# Nanobody substitutions against a sigma-70 factor

The target is a sigma-70 factor from Bacteroidota, one of the proteins that direct bacterial RNA polymerase to promoters.

Target sequence: MLNNNDIIAGCIKKDRQAQKSLYQKYAAKMFGFCLRYSNSRADAQDLLQDGFIKVFDSIATLNNTSQLEGWMTRIFINLAMSRFRKSVHGPVMVEVVDILDDTSGETTTVDEPMEVNEVLACLMELPEKYRIVINMYAIDKLTHQEISEVLGTSVSNSKSLLFRARVMLKDLVEKQRNKDTGKQ

Starting nanobody: QVQLVESGGGSVQAGGSLRLSCAASGSVSSINYVGWFRQAPGKEREGVAALNTGDGYTYYADSVKGRFTVSLDNAKNTVYLQMNSLKPEDTALYYCAAALTGSLLLLRPSDYQYWGQGTQVTVSA

Folding the sequences together gives this model.
């Protein structure tokens, strides 16, 4: 099995076997990413294809081969956000100005544990803008500065959107738990 | 290979306007973002505005939002920075830059691979 350095070197040379190896190694992980940022499986499959095309077209710009996964993730985020921006006819992210109480302590609110499988199932039920912010921050580990720039909003609004998204997600998880326990 | 040439700098009184141009040549189809940056004497280079060449998405630093507008003329491979309501603190050497890969910090200089030589903007009180 080729290591990443050999696979990357082959991809830079446009070697098709190296490209196949990179795809085979990362396609499942990146498809999971695409599902989280897409509204349908068909859209996720299209994003996966477009994302790997961009990866192969751009891989010569990768400065440090140890950062391949993070670098690919940023390419896929940019493509997902470009698609999101094209699908919206109004302002992409409207400023949310009424959540001010705990913006300095957002890490504290993140520390409340929830089951991963419960979170992932409920995540897909969120309105798209809130699902996107949670994906970027909590799963893909983007900073609020990065999120604000990609979405065209302020850092303050990015924090406010995340706070609202977490509240909505917590409510959805609690609602699902009540259904599972057969509450009468 | 991408080459970038800025033009349109000059001197103007406070409240005035200037329009900067950034003409791109070479492998222009591989450009994902064009950014405008500025550097005042003794200060770090800072991002001003950015434009996604694929979908037209724009992003602005808070200090210029509402006063500056970035736009693209695809036929001329030229990005413009329209600067209105200029202030003395806008005085700087202005650079355009191009990024070939997706960047999540659109106003971070280290994410841009190609740079122009700069054009001076001077705003007098």
């Amino acid at each position: 099995m080729l290591n990443n350095n050999d696979i990357i070197a082959g991809c830079i040379k446009k070697d098709r076997q190296a490209q196949k190896s990179l795809y085979q190694k990362y396609a499942a992980k990146m498809f999971g990413f695409c599902l989280r940022y897409s509204n349908s499986r068909a859209d996720a499959q299209d994003l996966l294809q477009d994302g790997f095309i961009k990866v192969f077209d751009s891989i010569a710009t990768l400065n440090n081969t140890s950062q391949l996964e993070g670098w690919m993730t940023r390419i896929f985020i940019n493509l997902a956000m470009s698609r999101f921006r094209k699908s919206v006819h109004g302002p992409v992210m409207v400023e949310v100005v009424d959540i001010l109480d705990d913006t300095s302590g957002e890490t504290t609110t993140v520390d409340e544990p929830m089951e991963v499988n419960e979170v992932l199932a409920c995540l897909m039920e969120l309105p798209e803008k809130y699902r996107i912010v949670i994906n970027m921050y909590a799963i893909d580990k983007l900073t609020h500065q990065e999120i604000s720039e990609v979405l065209g909003t302020s850092v303050s609004n990015s924090k406010s959107l995340l706070f609202r998204a977490r509240v909505m997600l917590k409510d959805l998880v609690e609602k699902q738990r009540n259904k599972d326990t057969g509450k009468q | 290979q991408v080459q970038l040439v800025e033009s349109g700098g000059g001197s103007v009184q406070a409240g005035g306007s200037l329009r900067l141009s950034c003409a791109a040549s070479g492998s222009v189809s591989s450009i994902n973002y064009v950014g405008w940056f500025r550097q005042a004497p003794g200060k770090e280079r800072e991002g001003v505005a950015a434009l996604n060449t694929g979908d037209g998405y724009t992003y602005y630093a808070d200090s210029v939002k509402g006063r500056f507008t970035v736009s693209l003329d695809n036929a001329k491979n030229t990005v413009y920075l329209q600067m209105n309501s200029l202030k003395p603190e806008d005085t700087a050497l202005y650079y355009c830059a191009a990024a070939l890969t997706g960047s999540l910090l659109l106003l971070r200089p280290s994410d841009y691979q190609y740079w122009g030589q700069g054009t001076q903007v001077t705003v007098s009180a």

The site is mostly helical, with basic target residues (K54, R74, R85), acidic ones (E146, E149) and hydrophobic ones (W71, I77, L142, V150). All three of the binder's CDR loops touch it. Numbering runs sequentially along each chain, without an antibody scheme.

All structures and binding outcomes here are computed, and none has been measured. Each round alters the incumbent, the best binder so far.

## Round 1: Y57K + L105R

Any binding penalty from Y57K + L105R?

Prediction: Yes, a large one. In the starting binder, CDR2's Y57 lies against target R85 and G152 and hydrogen-bonds to the backbone of E149, V150 and G152. CDR3's L105 rests on target Q145 and E146. The variant has no reliable pose. Lysine lacks tyrosine's ring and hydroxyl and may repel target R85, but either substitution could be responsible. Both are dropped.

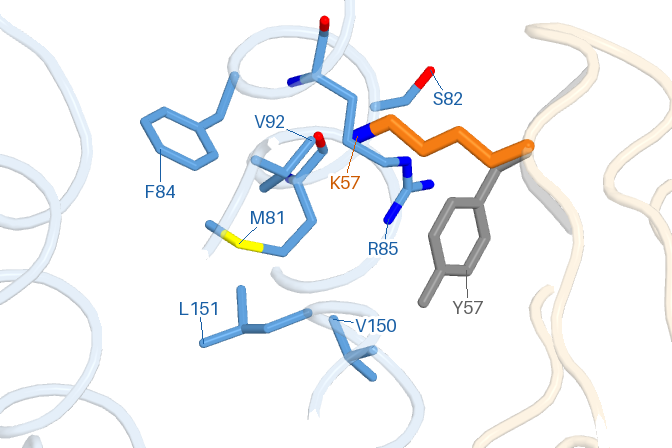
Y57K overlaid on the earlier pose near target R85 and V150, with the old side chain gray, the new one orange and target residues blue. In every panel, a dashed line is a polar contact in that particular model; the text follows the consensus of the predictions, so the two can differ.

## Round 2: N32A

What is the call on N32A: keep, cut or indifferent?

Prediction: Keep; binding improves. CDR1's N32 hydrogen-bonds to target K54, whereas alanine makes no lasting contact. Elsewhere, binder T101 leaves target T61 for S58 and I75 and gains a backbone bond to W71, while binder L104 and L106 lose some contact. Trimming the side chain may let CDR3 settle more favorably. This variant becomes the incumbent.

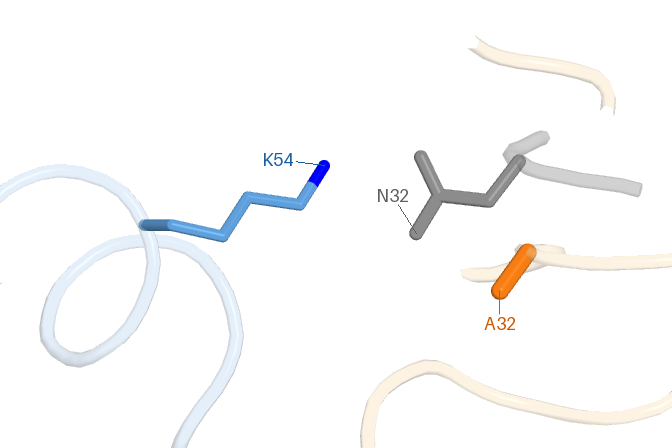
N32A beside target K54.

## Round 3: Y57R

What does Y57R do to binding?

Prediction: It impairs binding severely. Binder Y57 packs against target R85 and V150 and bonds to the nearby backbone; with arginine, the model finds no convincing pose. Losing the phenolic ring and adding positive charge beside target R85 probably both hurt, which suggests that Y57K could account for round 1.

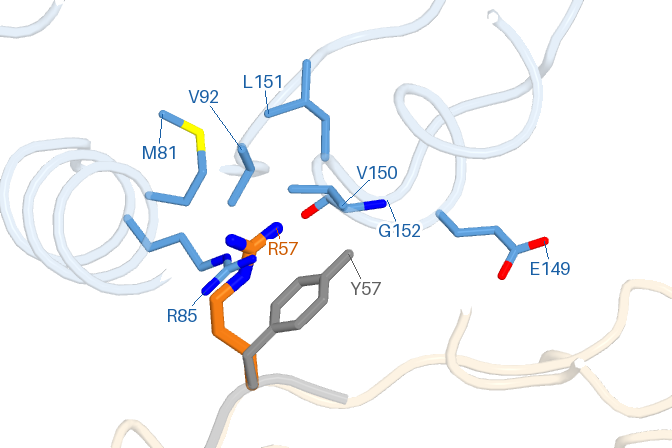
Y57R overlaid on the earlier pose near target R85, E149, V150 and G152.

## Round 4: D55N

How does predicted affinity change with D55N?

Prediction: It falls sharply. CDR2's D55 forms a salt bridge with target R85 and hydrogen-bonds to S82. Asparagine is nearly the same shape but neutral, and no dependable pose remains. The negative charge therefore looks central.

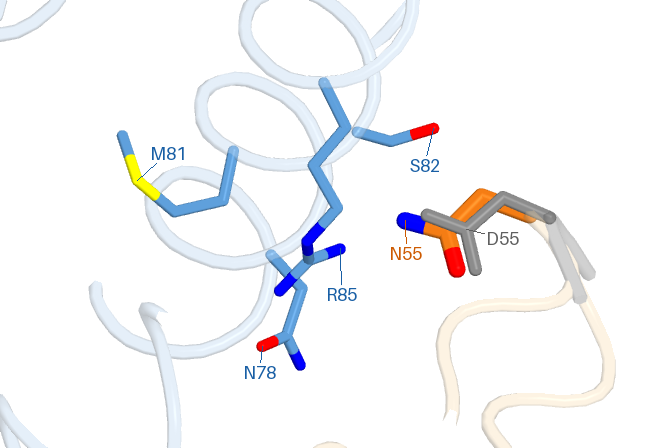
D55N overlaid on the earlier pose near target S82 and R85.

## Round 5: N52V + L107R

Does N52V + L107R bind better or worse than the incumbent?

Prediction: Worse; binding drops. CDR2's N52 only grazes target R85, and valine holds no contact. In CDR3, arginine keeps L107's backbone bond to target E149 and adds packing there, but neighboring binder R108 loses its salt bridge to target E146. That loss may outweigh the added contact, though the two substitutions cannot be judged separately.

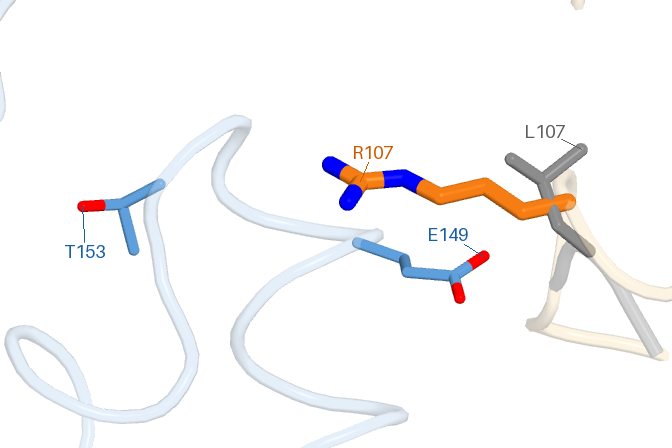
L107R beside target E149 and T153.

## Round 6: L105Y + R108I

In what direction, if any, does L105Y + R108I move binding?

Prediction: Downward. Binder L105 only brushes target E149 and V150, while tyrosine packs against L142 and E146. Isoleucine, however, cannot reproduce binder R108's salt bridge to target E146 and makes only slight contact. Trading a charge pair for packing is a plausible but unisolated cause.

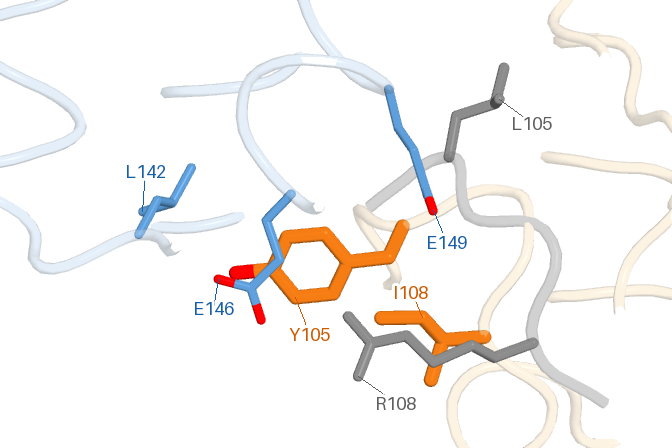
L105Y + R108I near target L142, E146 and E149.

## Round 7: L107H

Does L107H carry a binding penalty?

Prediction: Yes, it does. Binder L107 bonds to target E149 through its backbone; histidine also bonds to E149 and packs against it and Q145. Yet binder L104 leaves target I77, and binder R108's bridge to target E146 breaks. The local gain seems to displace other parts of CDR3.

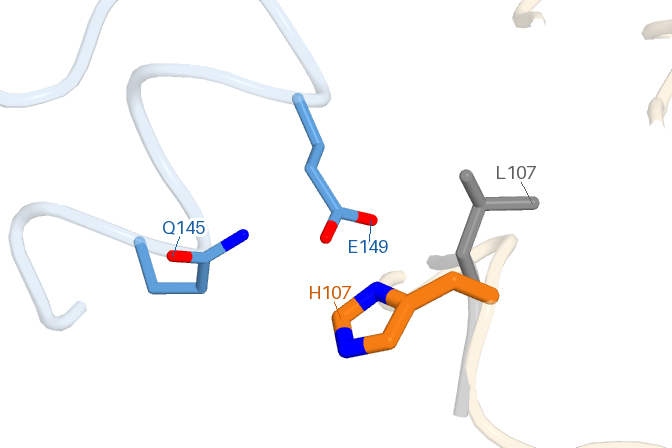
L107H beside target Q145 and E149.

## Round 8: Y57W

Keep, cut or indifferent on Y57W?

Prediction: Cut; binding worsens. Tryptophan still covers target R85 and reaches V92 and G152, but tyrosine's bonds to the target backbone disappear, as does binder R108's salt bridge. An aromatic ring seems enough to preserve a pose, while tyrosine's hydroxyl probably supplies the more specific fit.

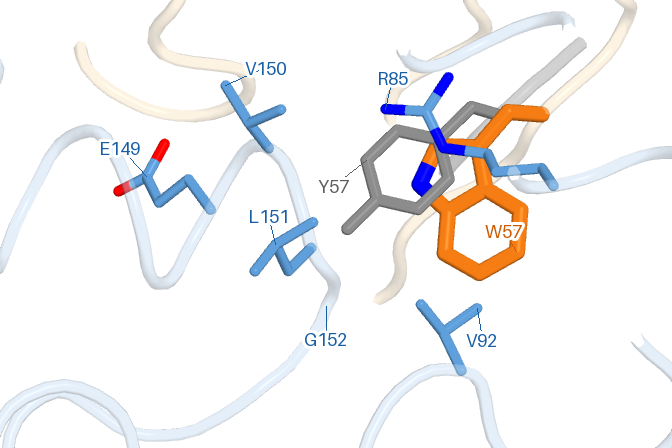
Y57W near target R85, V92, V150 and G152.

## Round 9: N52H

What effect does N52H have on binding?

Prediction: It leaves binding about the same. Asparagine skims target R85, and histidine skims target S82 instead. Neither appears to contribute much from this peripheral position, so the incumbent keeps N52.

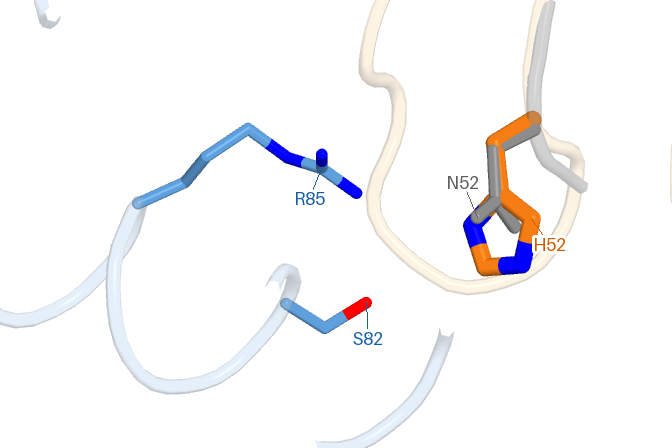
N52H near target S82 and R85.

## Round 10: L104N

What happens to predicted affinity with L104N?

Prediction: It falls. CDR3's L104 nestles among target R74, I77, L142 and V150, while asparagine retains only R74. A shorter, polar side chain is probably a poor match for this largely hydrophobic patch.

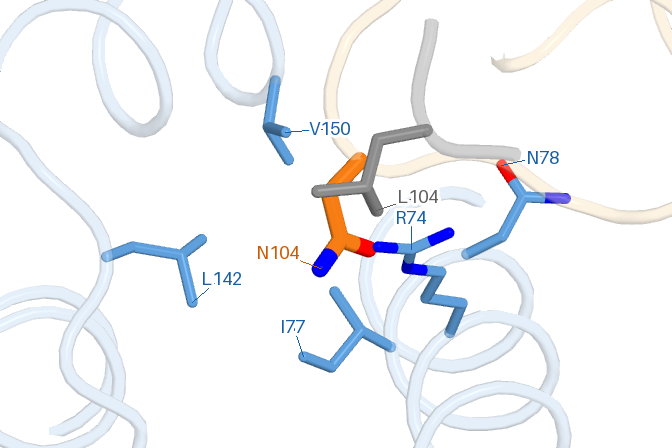
L104N among target R74, I77, L142 and V150.

## Round 11: S103Y

Is the S103Y variant a better or worse binder than the incumbent?

Prediction: Worse; binding weakens. CDR3's S103 bonds through its backbone to target N78. Tyrosine loses that bond and merely grazes target T61. Binder T101's backbone bond to target W71 and binder R108's salt bridge also go, suggesting that the bulky ring shifts the loop.

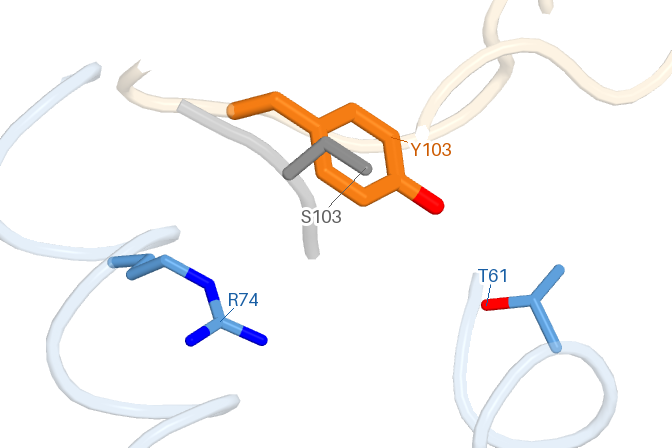
S103Y near target T61 and R74.

## Round 12: G102L + S103D

Which way, if any, does G102L + S103D move binding?

Prediction: Steeply downward. Binder G102 and S103 make backbone bonds to target R74 and N78, respectively, and both bonds vanish. Leucine packs against target I75 and N78, aspartate sits near the like-charged target E146, and binder T101 loses much of its contact. Crowding and repulsion may each contribute.

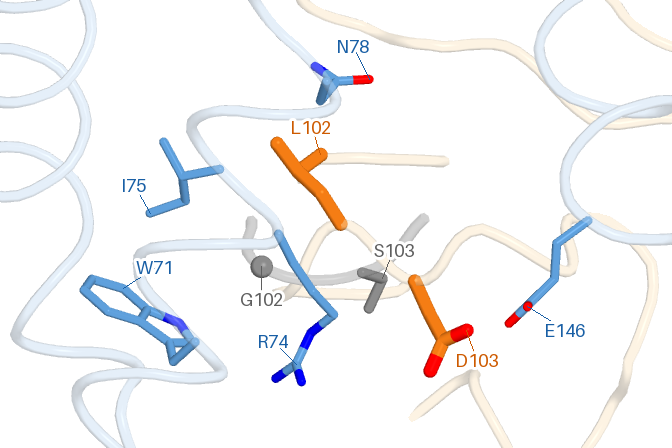
G102L + S103D near target R74, I75, N78 and E146.

## Round 13: Y33W + S103N

Any binding penalty from Y33W + S103N?

Prediction: None; it's a bonus. CDR1's tryptophan keeps tyrosine's hydrogen bond to target N78, and asparagine keeps serine's backbone bond to the same residue. Binder S30 and L100 gain backbone bonds to target K54, and binder D55 now touches target K86. Binder T101 gives up target S58, I75 and its backbone bond to W71.

The pair may reseat the loops while preserving their hold on target N78, though neither substitution can be credited alone. Both join N32A in the new incumbent.

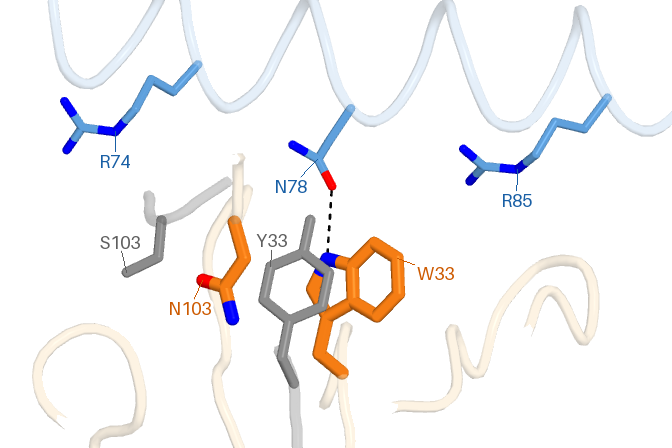
Y33W + S103N near target R74, N78 and R85.

## Round 14: D55Y

What is the call on D55Y: keep, cut or indifferent?

Prediction: Cut; binding worsens greatly. Binder D55 contacts target S82 and K86 and pairs with R85, whereas tyrosine yields no trustworthy pose. Together with D55N, this points to a need for negative charge beside these basic residues.

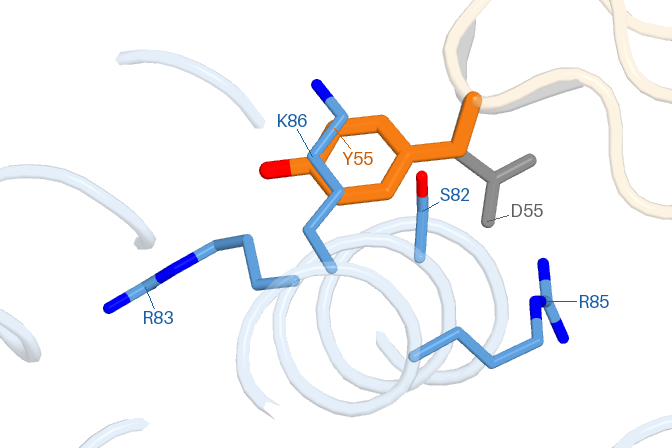
D55Y overlaid on the earlier pose near target S82, R85 and K86.

## Round 15: A99S

What does A99S do to binding?

Prediction: It enhances binding. Neither alanine nor serine at this CDR3 position holds any contact with the target. Nearby, binder T101 switches from packing against target W71 to hydrogen-bonding with it. An indirect effect on loop shape is possible, but the contacts do not establish the cause. The incumbent takes on A99S.

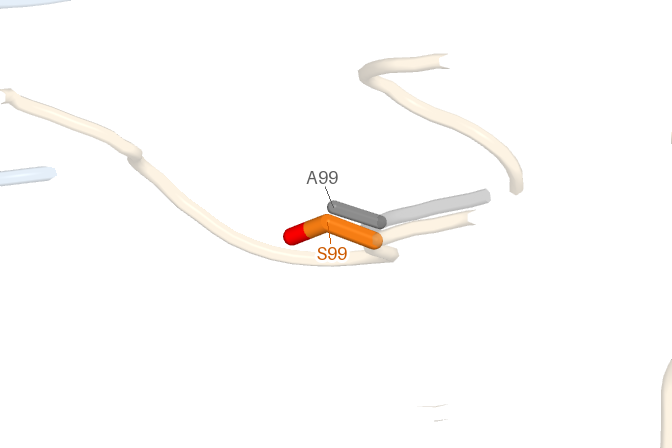
A99S, with no target residue close enough to be drawn.

## Round 16: Y59Q + L104F

How does predicted affinity respond to Y59Q + L104F?

Prediction: It falls sharply. CDR2's Y59 rests against target E149, and binder L104 fits among target R74, I77, L142 and E146. The variant cannot be placed with confidence. Glutamine removes an aromatic face, and phenylalanine may be too bulky for leucine's niche; either could be the cause.

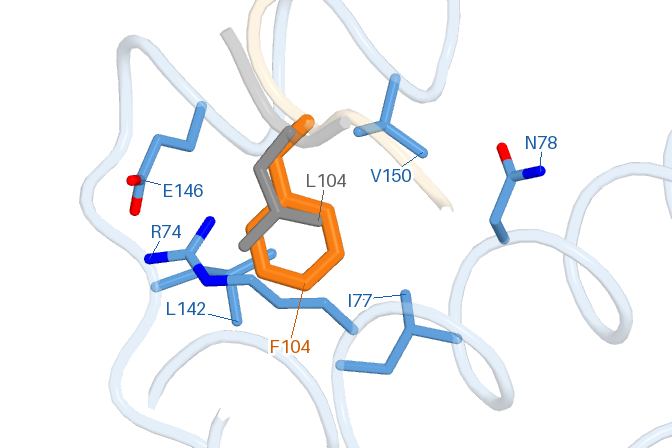
L104F near target R74, I77, L142 and E146.

## Round 17: L106Y

Does L106Y bind better or worse than the incumbent?

Prediction: Much worse. CDR3's L106 packs against target E149 and bonds to it through the backbone. With tyrosine, no credible pose emerges. The larger, rigid ring may not fit where the loop runs so close to the target.

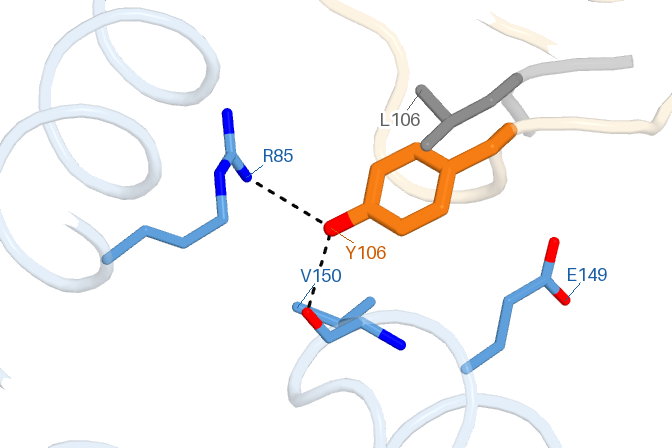
L106Y near target R85, E149 and V150.

## Round 18: T101L

In what direction, if any, does T101L move binding?

Prediction: Downward. Binder T101 hydrogen-bonds to target W71, while leucine only brushes T61 and W71. Binder G102 gains a backbone bond to target N78, but binder S30, W33 and L104 each lose contact. A small polar side chain seems to suit this spot better, and the incumbent stands.

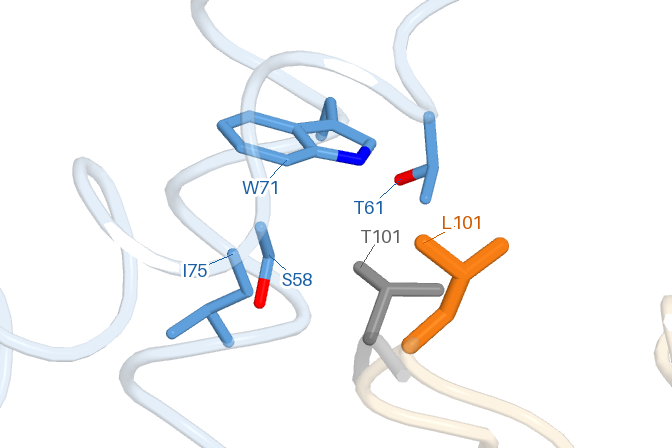
T101L near target S58, T61, W71 and I75.

## What this target wants from a binder

The best design carries N32A + Y33W + A99S + S103N. Its interface is modelled with confidence, and its predicted binding is far better than that of the starting nanobody.

Final sequence: QVQLVESGGGSVQAGGSLRLSCAASGSVSSIAWVGWFRQAPGKEREGVAALNTGDGYTYYADSVKGRFTVSLDNAKNTVYLQMNSLKPEDTALYYCAASLTGNLLLLRPSDYQYWGQGTQVTVSA

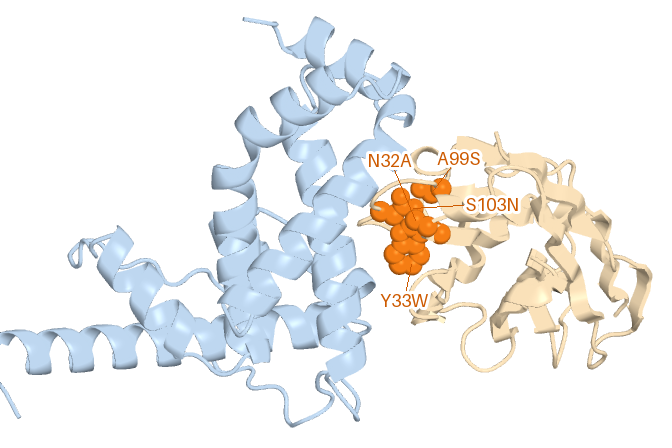
The final complex, with the target pale blue, the binder pale orange and side chains that differ from the start as orange spheres.

In CDR2, the predictions favor aspartate at 55, paired with target R85, and tyrosine at 57, bonded to the target backbone around E149 and G152. In CDR3, they favor a small hydrogen-bonding threonine at 101 for target W71, leucine at 104 for the patch around target I77 and L142, and leucine at 106 against target E149. Binder G102 and N103 supply backbone bonds to target R74 and N78.

Around this core, the predictions favor alanine at binder position 32, serine at 99, and W33 together with N103. They weigh against neutralizing binder D55, placing positive charge at 57, making 104 polar, or adding bulky side chains at 101, 103 or 106. Binder R108 is less settled: several variants predicted to bind worse lose its bridge to target E146, yet the final design lacks it too, with R108 near the like-charged target R74. Overall, the predictions favor preserving the fit of whole loops over adding contacts at a single residue.